A lone phenylalanine, the only aromatic residue in the site, sits on a strand of the target, an RNA-binding domain-containing protein from Pyrobaculum. Around it, valines and threonines mingle with charged residues and loops.

Target sequence, possibly a single domain of the protein: MRVEAVVEVRLTEDKNKVLKALENVFTPTSIEERRGDTGVVLVATCDGSECLEKMRGAIWRQGIQDAARGVISRGIVGEDTVVFSINKQAAYVGVVSFVTEPGESPLGPITFTVRTRDVRQFLDWLAPRTYRGKVYYQAPPPD

Starting binder, a nanobody of 113 residues: DVQLVESGGGLVQPGGSLRLSCAASESISKYPVMAWYRQGPGEQRELVAVILHDDSTSYADSVKGRFTISRDNAKNMVYLLMSNLRPEDTAVYYCNRPWGDPWGQGTQVTVSS

The predicted pose of the binder on its target:
């Protein structure tokens, strides 16, 4: 499993706060900067499911597994790729809030691209279905 | 906000080809993920193809092997080459970043004899 997180740092933003938002939900092993006309883009990468343990913890603590599953499933592309986005300002305070409509996040979201051999197992691990607010199946970490 | 303008749609016979274009109002070179979506009559908008920062691509199963996403950062363009078109490919096609600028107008593709 390989995970990439992309987030813009607008000229009006504090880069350290954007980094904090990213690190509240993701554990990168590498962060690169790409310069743009209006600021920079941080491209953070990591291999393995442990990259998203913080995000998984936040999803489960918030009790939003069914909602997260619904949003993330719409970002499935083929058999091996999932793309989804979260609110950057919410992430700064340790909250996962999914972006579900274009333009919803005016300062730009944090966008995740997950490459994995089994997208269903990834989804079942990160955001399992619940029944009456309880998780009844805990999938093993994806590769 | 990035403004996205789709073009290149039209009426085509089954088995035909079209190339869709997406012009962006500002540089897309800093945005490592671009995508094409489509929405058929009475259907939900479907993610069709994605191109990643390293130019690797992924496709929905319904179009795999027939559609090709590409981009030209120098021209500020994203493309969708569609070949071997089928009636079920009839839809309005949209380009966007997955975290989404406002949707453009889209471009209509109609596949019929």
């Amino acid at each position: 499993m390989r995970v990439e997180a992309v987030v813009e740092v607008r000229l009006t933003e504090d880069k350290n706060k954007v980094l904090k938002a990213l690190e509240n939900v993701f554990t990168p092993t590498s962060i690169e900067e790409r310069r743009g006309d209006t600021g920079v883009v941080l491209v953070a990468t990591c291999d393995g499911s442990e990259c998203l343990e913080k995000m998984r913890g936040a999803i489960w603590r918030q009790g939003i597994q069914d909602a997260a599953r619904g949003v993330i499933s719409r970002g499935i592309v083929g058999e091996d790729t999932v793309v989804f986005s979260i609110n950057k300002q919410a992430a700064y305070v340790g909250v996962v809030s999914f972006v579900t409509e274009p333009g919803e996040s005016p300062l730009g979201p944090i966008t995740f691209t997950v490459r994995t051999r089994d997208v269903r197992q990834f989804l079942d691990w990160l955001a399992p279905r619940t029944y009456r607010g309880k998780v009844y199946y805990q999938a093993p970490p994806p590769d | 906000d990035v403004q996205l303008v789709e073009s290149g749609g039209g009426l085509v016979q089954p088995g035909g080809s079209l190339r869709l274009s997406c012009a962006a109002s500002e540089s897309i070179s800093k945005y490592p993920v671009m995508a094409w979506y489509r929405q058929g009559p009475g259907e939900q908008r479907e993610l069709v193809a994605v191109i990643l920062h390293d130019d690797s691509t992924s496709y929905a199963d319904s179009v795999k092997g027939r559609f090709t996403i590409s981009r030209d950062n120098a021209k500020n363009m994203v493309y969708l080459l569609m070949s071997n078109l089928r009636p079920e490919d009839t839809a309005v096609y949209y380009c966007n970043r997955p975290w989404g600028d406002p949707w453009g107008q889209g471009t209509q593709v109609t596949v019929s004899s």

Every structure and binding outcome here comes from prediction, and none from measurement. Numbering runs sequentially along each chain and follows no antibody scheme. Each variant is built on, and compared with, the best design so far, called the template.

At the start, the binder's CDR1 lies by target Val6, Glu8 and Val41. CDR2 reaches target Val77, Thr113 and Arg115, and CDR3 meets target Val83, Pro109 and Thr111.

Variant: Tyr31Phe with Pro98Val; predicted classification: strongly affinity-enhancing. In CDR1, Tyr31 only grazes target Glu8, whereas phenylalanine rests against Glu8 and Val41. In CDR3, Pro98 touches only target Val83. Valine extends this to Phe84 and Thr111, and its backbone hydrogen-bonds to target Ser85 and Thr111. Replacing proline frees a backbone NH, which plausibly suits these strands, though neither mutation can be credited alone. Both enter the template.

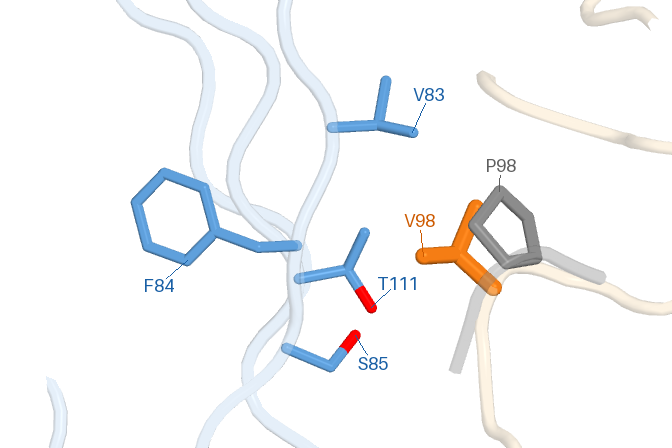
Pro98Val beside target Val83, Phe84, Ser85 and Thr111, with the old side chain gray, the new one orange and the target's residues blue. Only one of the repeated predictions is pictured each time, with dashes for its possible hydrogen bonds; the discussion ignores those that don't recur across predictions.

With Lys30Ile, the binder may well bind the target more avidly, according to the prediction. This CDR1 lysine began with a salt bridge to target Glu8, but in the current template it merely leans on Val41. Isoleucine keeps that contact and adds target Arg34 and Gly36. An uncharged side chain probably sits more easily beside the arginine, outweighing the hydrogen bonds lost from binder Glu26 and His53. Ile30 is carried forward.

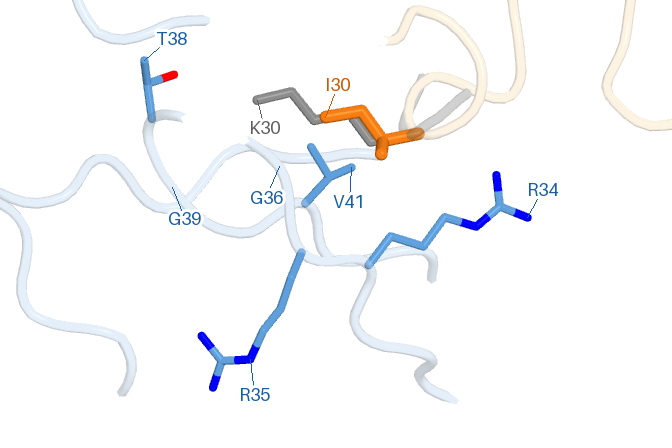
Lys30Ile with target Arg34, Gly36 and Val41.

Following Leu52Phe, the target is expected to be bound far worse than by the template. Leu52, in CDR2, lies against target Thr113 and Arg115, and the ring touches both as well as Thr81. However, binder Val50 leaves target Val83, and binder Ser29 loses its backbone hydrogen bond to target Arg34. The extra bulk may disturb how the binder sits. Leucine stays.

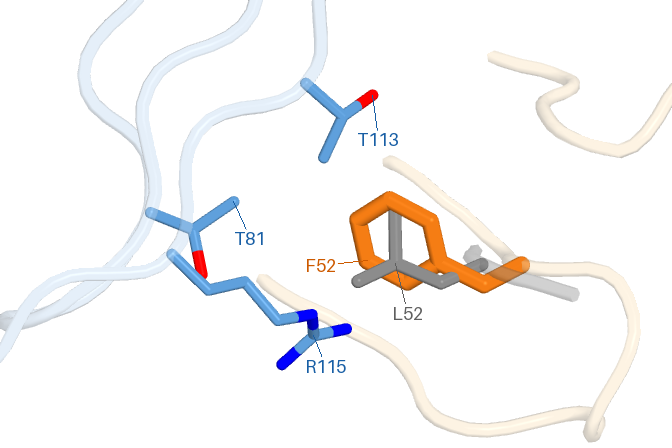
Leu52Phe with target Thr81, Thr113 and Arg115.

Variant: Val33Ile; predicted classification: affinity-reducing. Val33, in CDR1, hardly reaches target Glu4 and Thr113. The longer isoleucine meets target Val83, but binder Val50 loses that same residue and binder Val98 loses target Phe84. The added carbon seems to unsettle neighbouring contacts, and the template keeps valine.

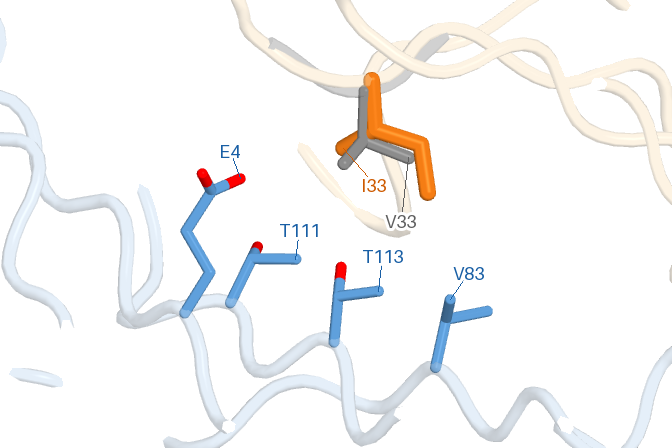
Val33Ile with target Glu4, Val83, Thr111 and Thr113.

With Asp55Gly and Ser58Ala, the binder is predicted to bind about as before. Both lie in CDR2. Position 55 has no lasting target contact as either residue, and alanine rests on target Val77 just as Ser58 does, suggesting that the hydroxyl matters little here. Binder His53 gains a hydrogen bond to target Arg34, and binder Asp54 a salt bridge to target Arg115, without evident benefit. Neither mutation is kept.

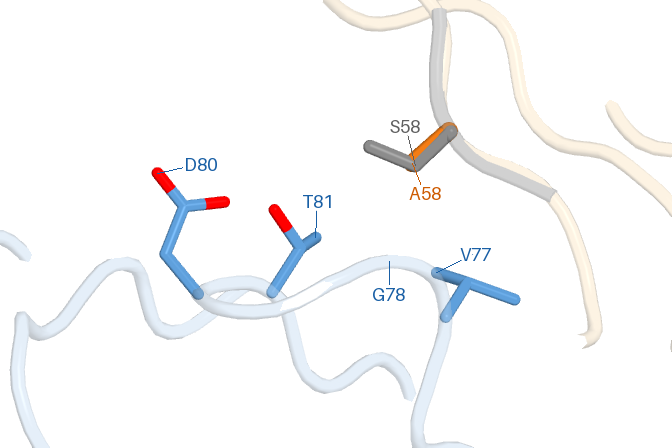
Ser58Ala with target Val77, Gly78 and Thr81.

Following Asp101Pro, modelled binding is far worse than the template's. The binder's Asp101, in CDR3, fits against a target loop and hydrogen-bonds to the backbone of its Gly103, Glu104 and Ser105. A carboxylate is well suited to gathering a loop's exposed NH groups. Proline cannot do this and only brushes target Pro102 and Gly103, while binder Pro32, Val50 and Val98 also shed contacts. Losing hold of the loop is the likely cost, and aspartate remains.

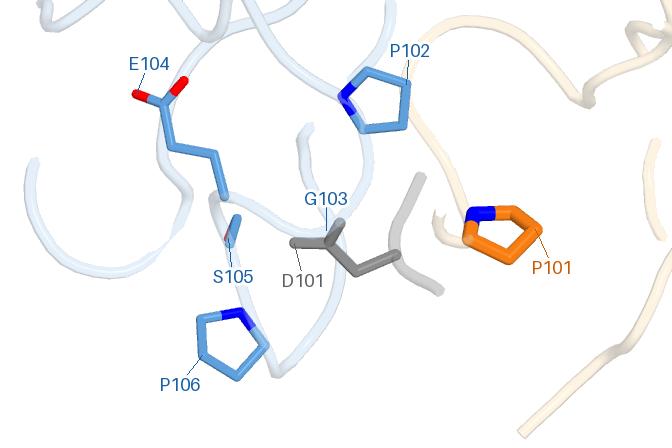
Asp101Pro with the target loop from Pro102 to Pro106.

Variant: Val33Ile with Leu52Phe; predicted classification: strongly affinity-reducing. Ile33 now only skims target Glu4, Thr111 and Thr113, while Phe52 has the same partners as leucine, Thr113 and Arg115. In CDR1, Ser29 and Ile30 lose their contacts with target Arg34, and Pro32 leaves target Glu4. Each enlargement is unfavorable alone, and combining them offers no rescue. The template stands.

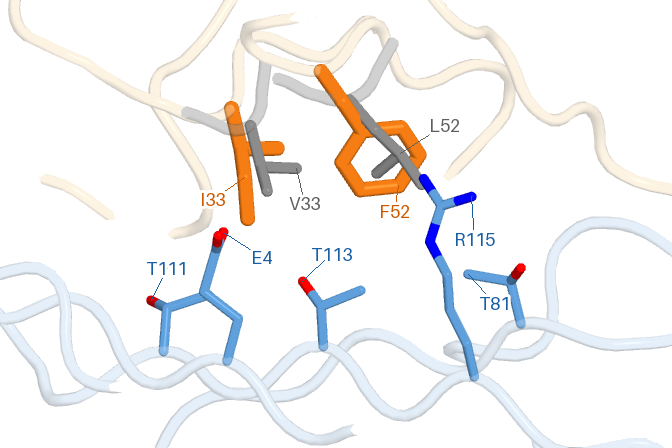
Leu52Phe and Val33Ile with target Glu4, Thr111, Thr113 and Arg115.

With His53Ser and Gly100Ala, the binder may well bind more avidly in the model. In CDR2, His53 is scarcely in contact with target Glu4, whereas serine hydrogen-bonds to it, and neighbouring Asp54 forms a salt bridge with target Arg115. In CDR3, alanine's methyl group settles against target Pro109, which glycine barely reaches. These small, well-matched side chains apparently outweigh a few losses, including the backbone hydrogen bond from binder Val98 to target Thr111. Their shares cannot be separated, and both join the template.

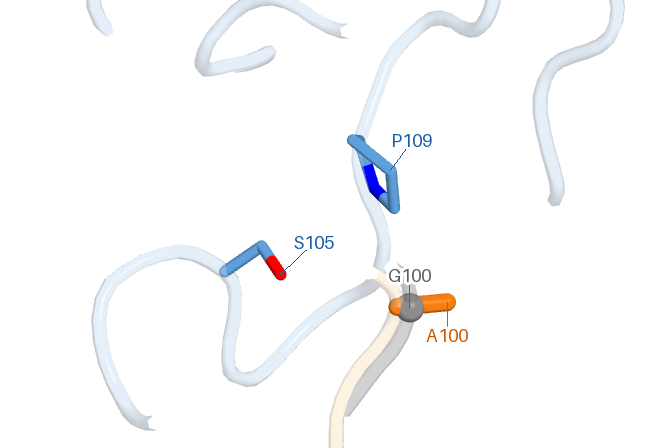
Gly100Ala with target Ser105 and Pro109.

Following Ser58Arg and Asp101Phe, the target is expected to be bound about as well as by the template. Arg58 keeps the contact with target Val77 and adds a salt bridge to Asp80 and a hydrogen bond to Thr81, although it approaches the like charge of target Arg115. Phe101 gives up aspartate's hydrogen bonds but lies against target Gly103 and Pro106. The ring's contacts, the arginine's or both may offset that loss. Neither is adopted.

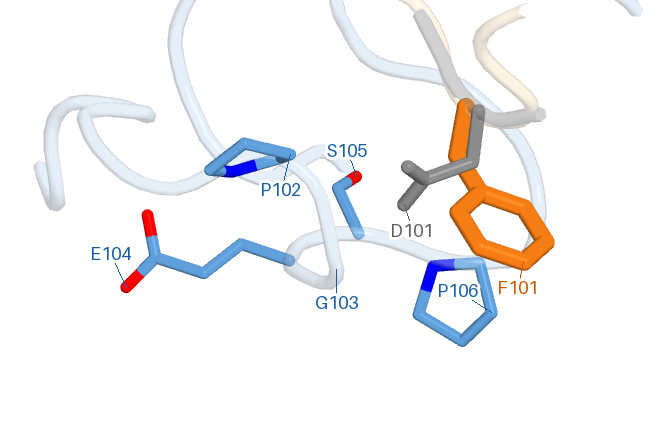
Asp101Phe with the target loop from Pro102 to Pro106.

Variant: Ser53Leu with Asp101Val; predicted classification: strongly affinity-reducing. Leu53 trades serine's hydrogen bond to target Glu4 for contact with Arg34. Val101 makes none of aspartate's hydrogen bonds and just grazes target Pro102. Nearby, binder Trp99 pulls away from target Val99 and Glu101 and loses its backbone hydrogen bond to Ser105. The loosened loop contact resembles that seen with proline, though Leu53 may share the blame. Both mutations are dropped.

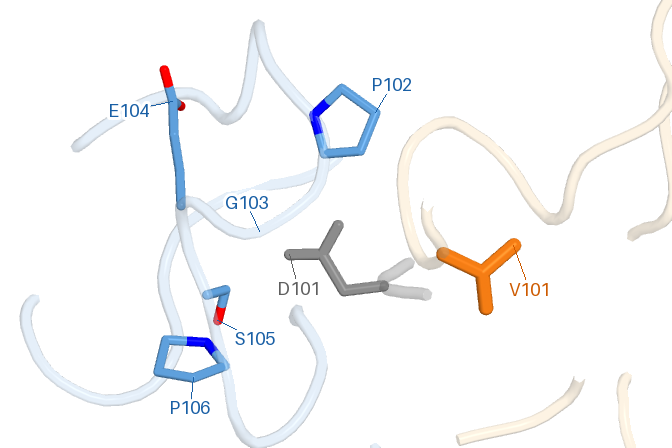
Asp101Val with the target loop from Pro102 to Pro106.

With Ile30Pro, predicted binding stays about the same. Proline retains target Val41 and exchanges isoleucine's packing against Arg34 and Gly36 for a backbone hydrogen bond to Arg34. Binder Glu26 and Ser27 also pick up contacts with target Asp37. This end of CDR1 seems able to settle in more than one way around a nonpolar residue. The template keeps isoleucine.

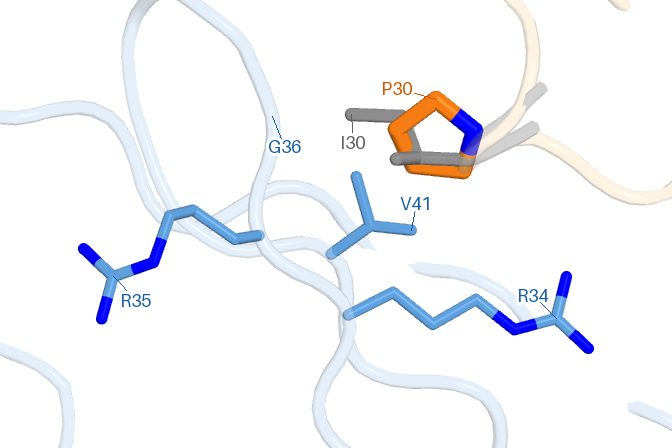
Ile30Pro with target Arg34, Gly36 and Val41.

Following Ile30Val and Val50Thr, the target is expected to be bound far worse than by the template. Val30 loses target Gly36 but still touches Arg34 and Val41, adding a backbone hydrogen bond to Arg34. In CDR2, Val50 spans target Val77 and Val83, whereas threonine holds only Val77. Hydrogen bonds from binder Ser53 and Trp99 also disappear. Since position 30 tolerates proline, a hydroxyl beside the target's valines is the likelier problem, but it is not tested alone. Neither mutation is retained.

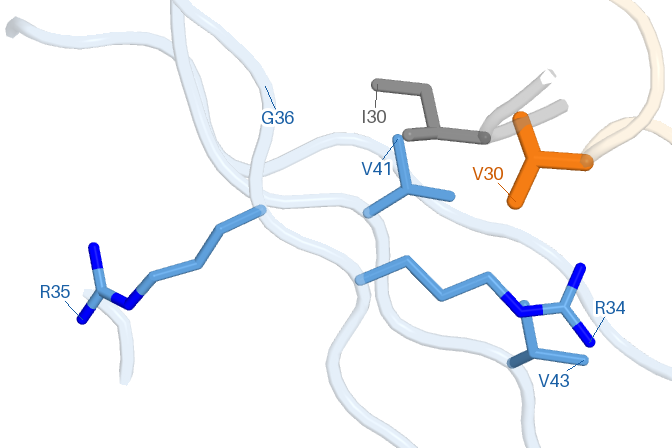
Ile30Val with target Arg34, Gly36 and Val41.

Variant: Tyr59Ile with Asp101Leu; predicted classification: affinity-reducing. Position 59, in CDR2, bonds backbone to backbone with target Gly78 as either residue. Leu101 lies along target Gly103, Glu104 and Pro106 without aspartate's hydrogen bonds. Binder Trp99 loses its bond to target Ser105, and binder Asp54 its salt bridge to target Arg115. Leucine's packing may partly replace aspartate's hold, though the effect of Ile59 is unresolved. The template is unchanged.

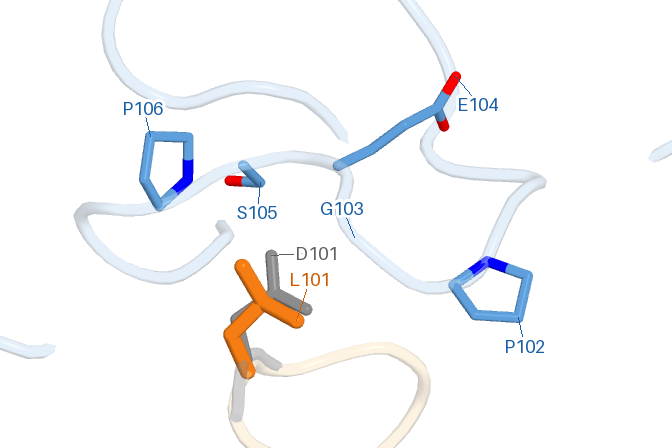
Asp101Leu with the target loop from Pro102 to Pro106.

With Ile30Leu and Pro32Gln, the binder is predicted to bind much as before. Leu30 covers target Arg34, Gly36 and Val41 as isoleucine does, and adds a backbone hydrogen bond to Arg34. Gln32, also in CDR1, preserves proline's contacts with target Val6 and Val43 and hydrogen-bonds to Glu4 and Arg34. Binder Ser53 meanwhile loses its own bond to Glu4, so the polar gains may be largely an exchange. Neither is carried forward.

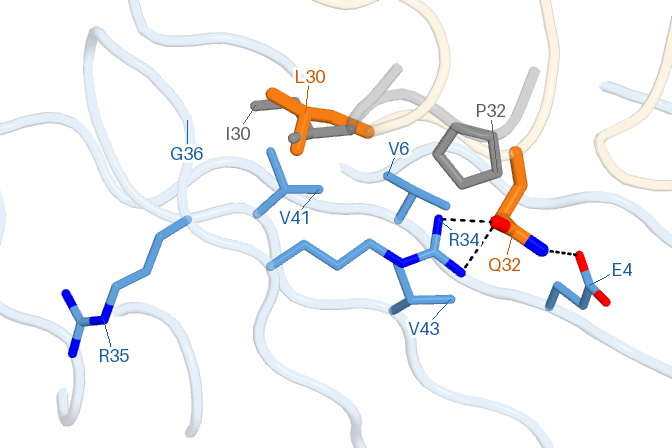
Pro32Gln and Ile30Leu with target Glu4, Val6, Arg34, Val41 and Val43.

Following Phe31Tyr and Asp101Gly, modelled binding is far worse than the template's. The restored tyrosine keeps target Val41 and adds Glu8. Glycine leaves the target loop entirely and only brushes target Arg10. Binder Trp99 loses its bond to target Ser105, and binder Val98 its contact with target Phe84. The vacated loop fits the other results at position 101, although the tyrosine could contribute. Both are set aside.

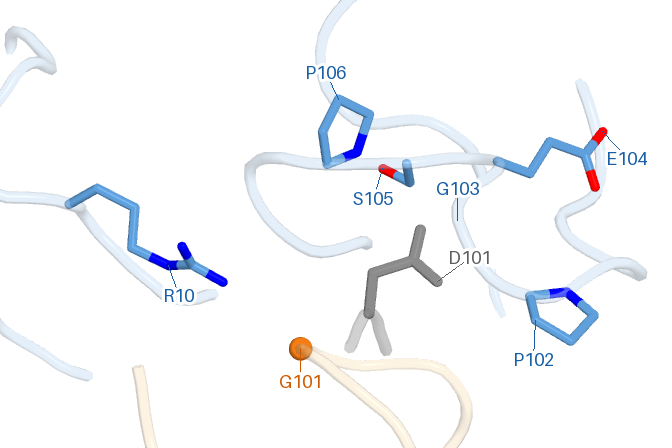
Asp101Gly with target Arg10 and the loop from Pro102 to Pro106.

The best design overall carries Lys30Ile, Tyr31Phe, His53Ser, Pro98Val and Gly100Ala. It is predicted to bind far better than the starting nanobody, with a confidently modelled interface.

Final sequence: DVQLVESGGGLVQPGGSLRLSCAASESISIFPVMAWYRQGPGEQRELVAVILSDDSTSYADSVKGRFTISRDNAKNMVYLLMSNLRPEDTAVYYCNRVWADPWGQGTQVTVSS

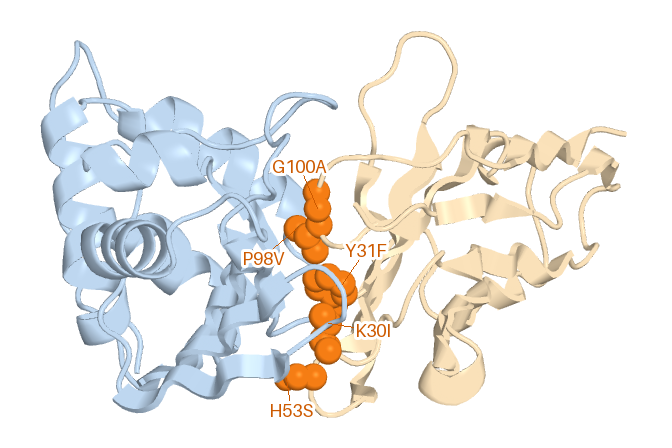
The whole final complex, target pale blue and binder pale orange, with the side chains that differ from the start as orange spheres.

Against this target, the predictions favor a CDR3 that engages both the strands and the loop. Binder Val98 meets target Val83, Phe84 and Thr111 and offers its backbone to Ser85. Binder Trp99 lies along target Val99 to Pro102, and binder Ala100 touches target Pro109. Binder position 101 is best left as aspartate, bonded to the backbone of target Gly103 to Ser105. Variants with proline, valine or glycine there fare far worse and the one with leucine worse, while phenylalanine breaks even in the company of Arg58.

In CDR1, the predictions favor nonpolar side chains over target Val41, with isoleucine, proline or leucine at binder position 30 and phenylalanine at 31. In CDR2, they favor Val50 against target Val77 and Val83, Leu52 against target Thr113 and Arg115, and Ser53 and Asp54 as polar partners for target Glu4 and Arg115. The support for positions 31, 50, 53, 98 and 100 comes from paired mutations, and that for 54 and 99 from contacts alone. The changes to avoid are added bulk at 33 or 52, lysine at 30, probably a polar group at 50, and any residue at 101 that lets go of the target's loop.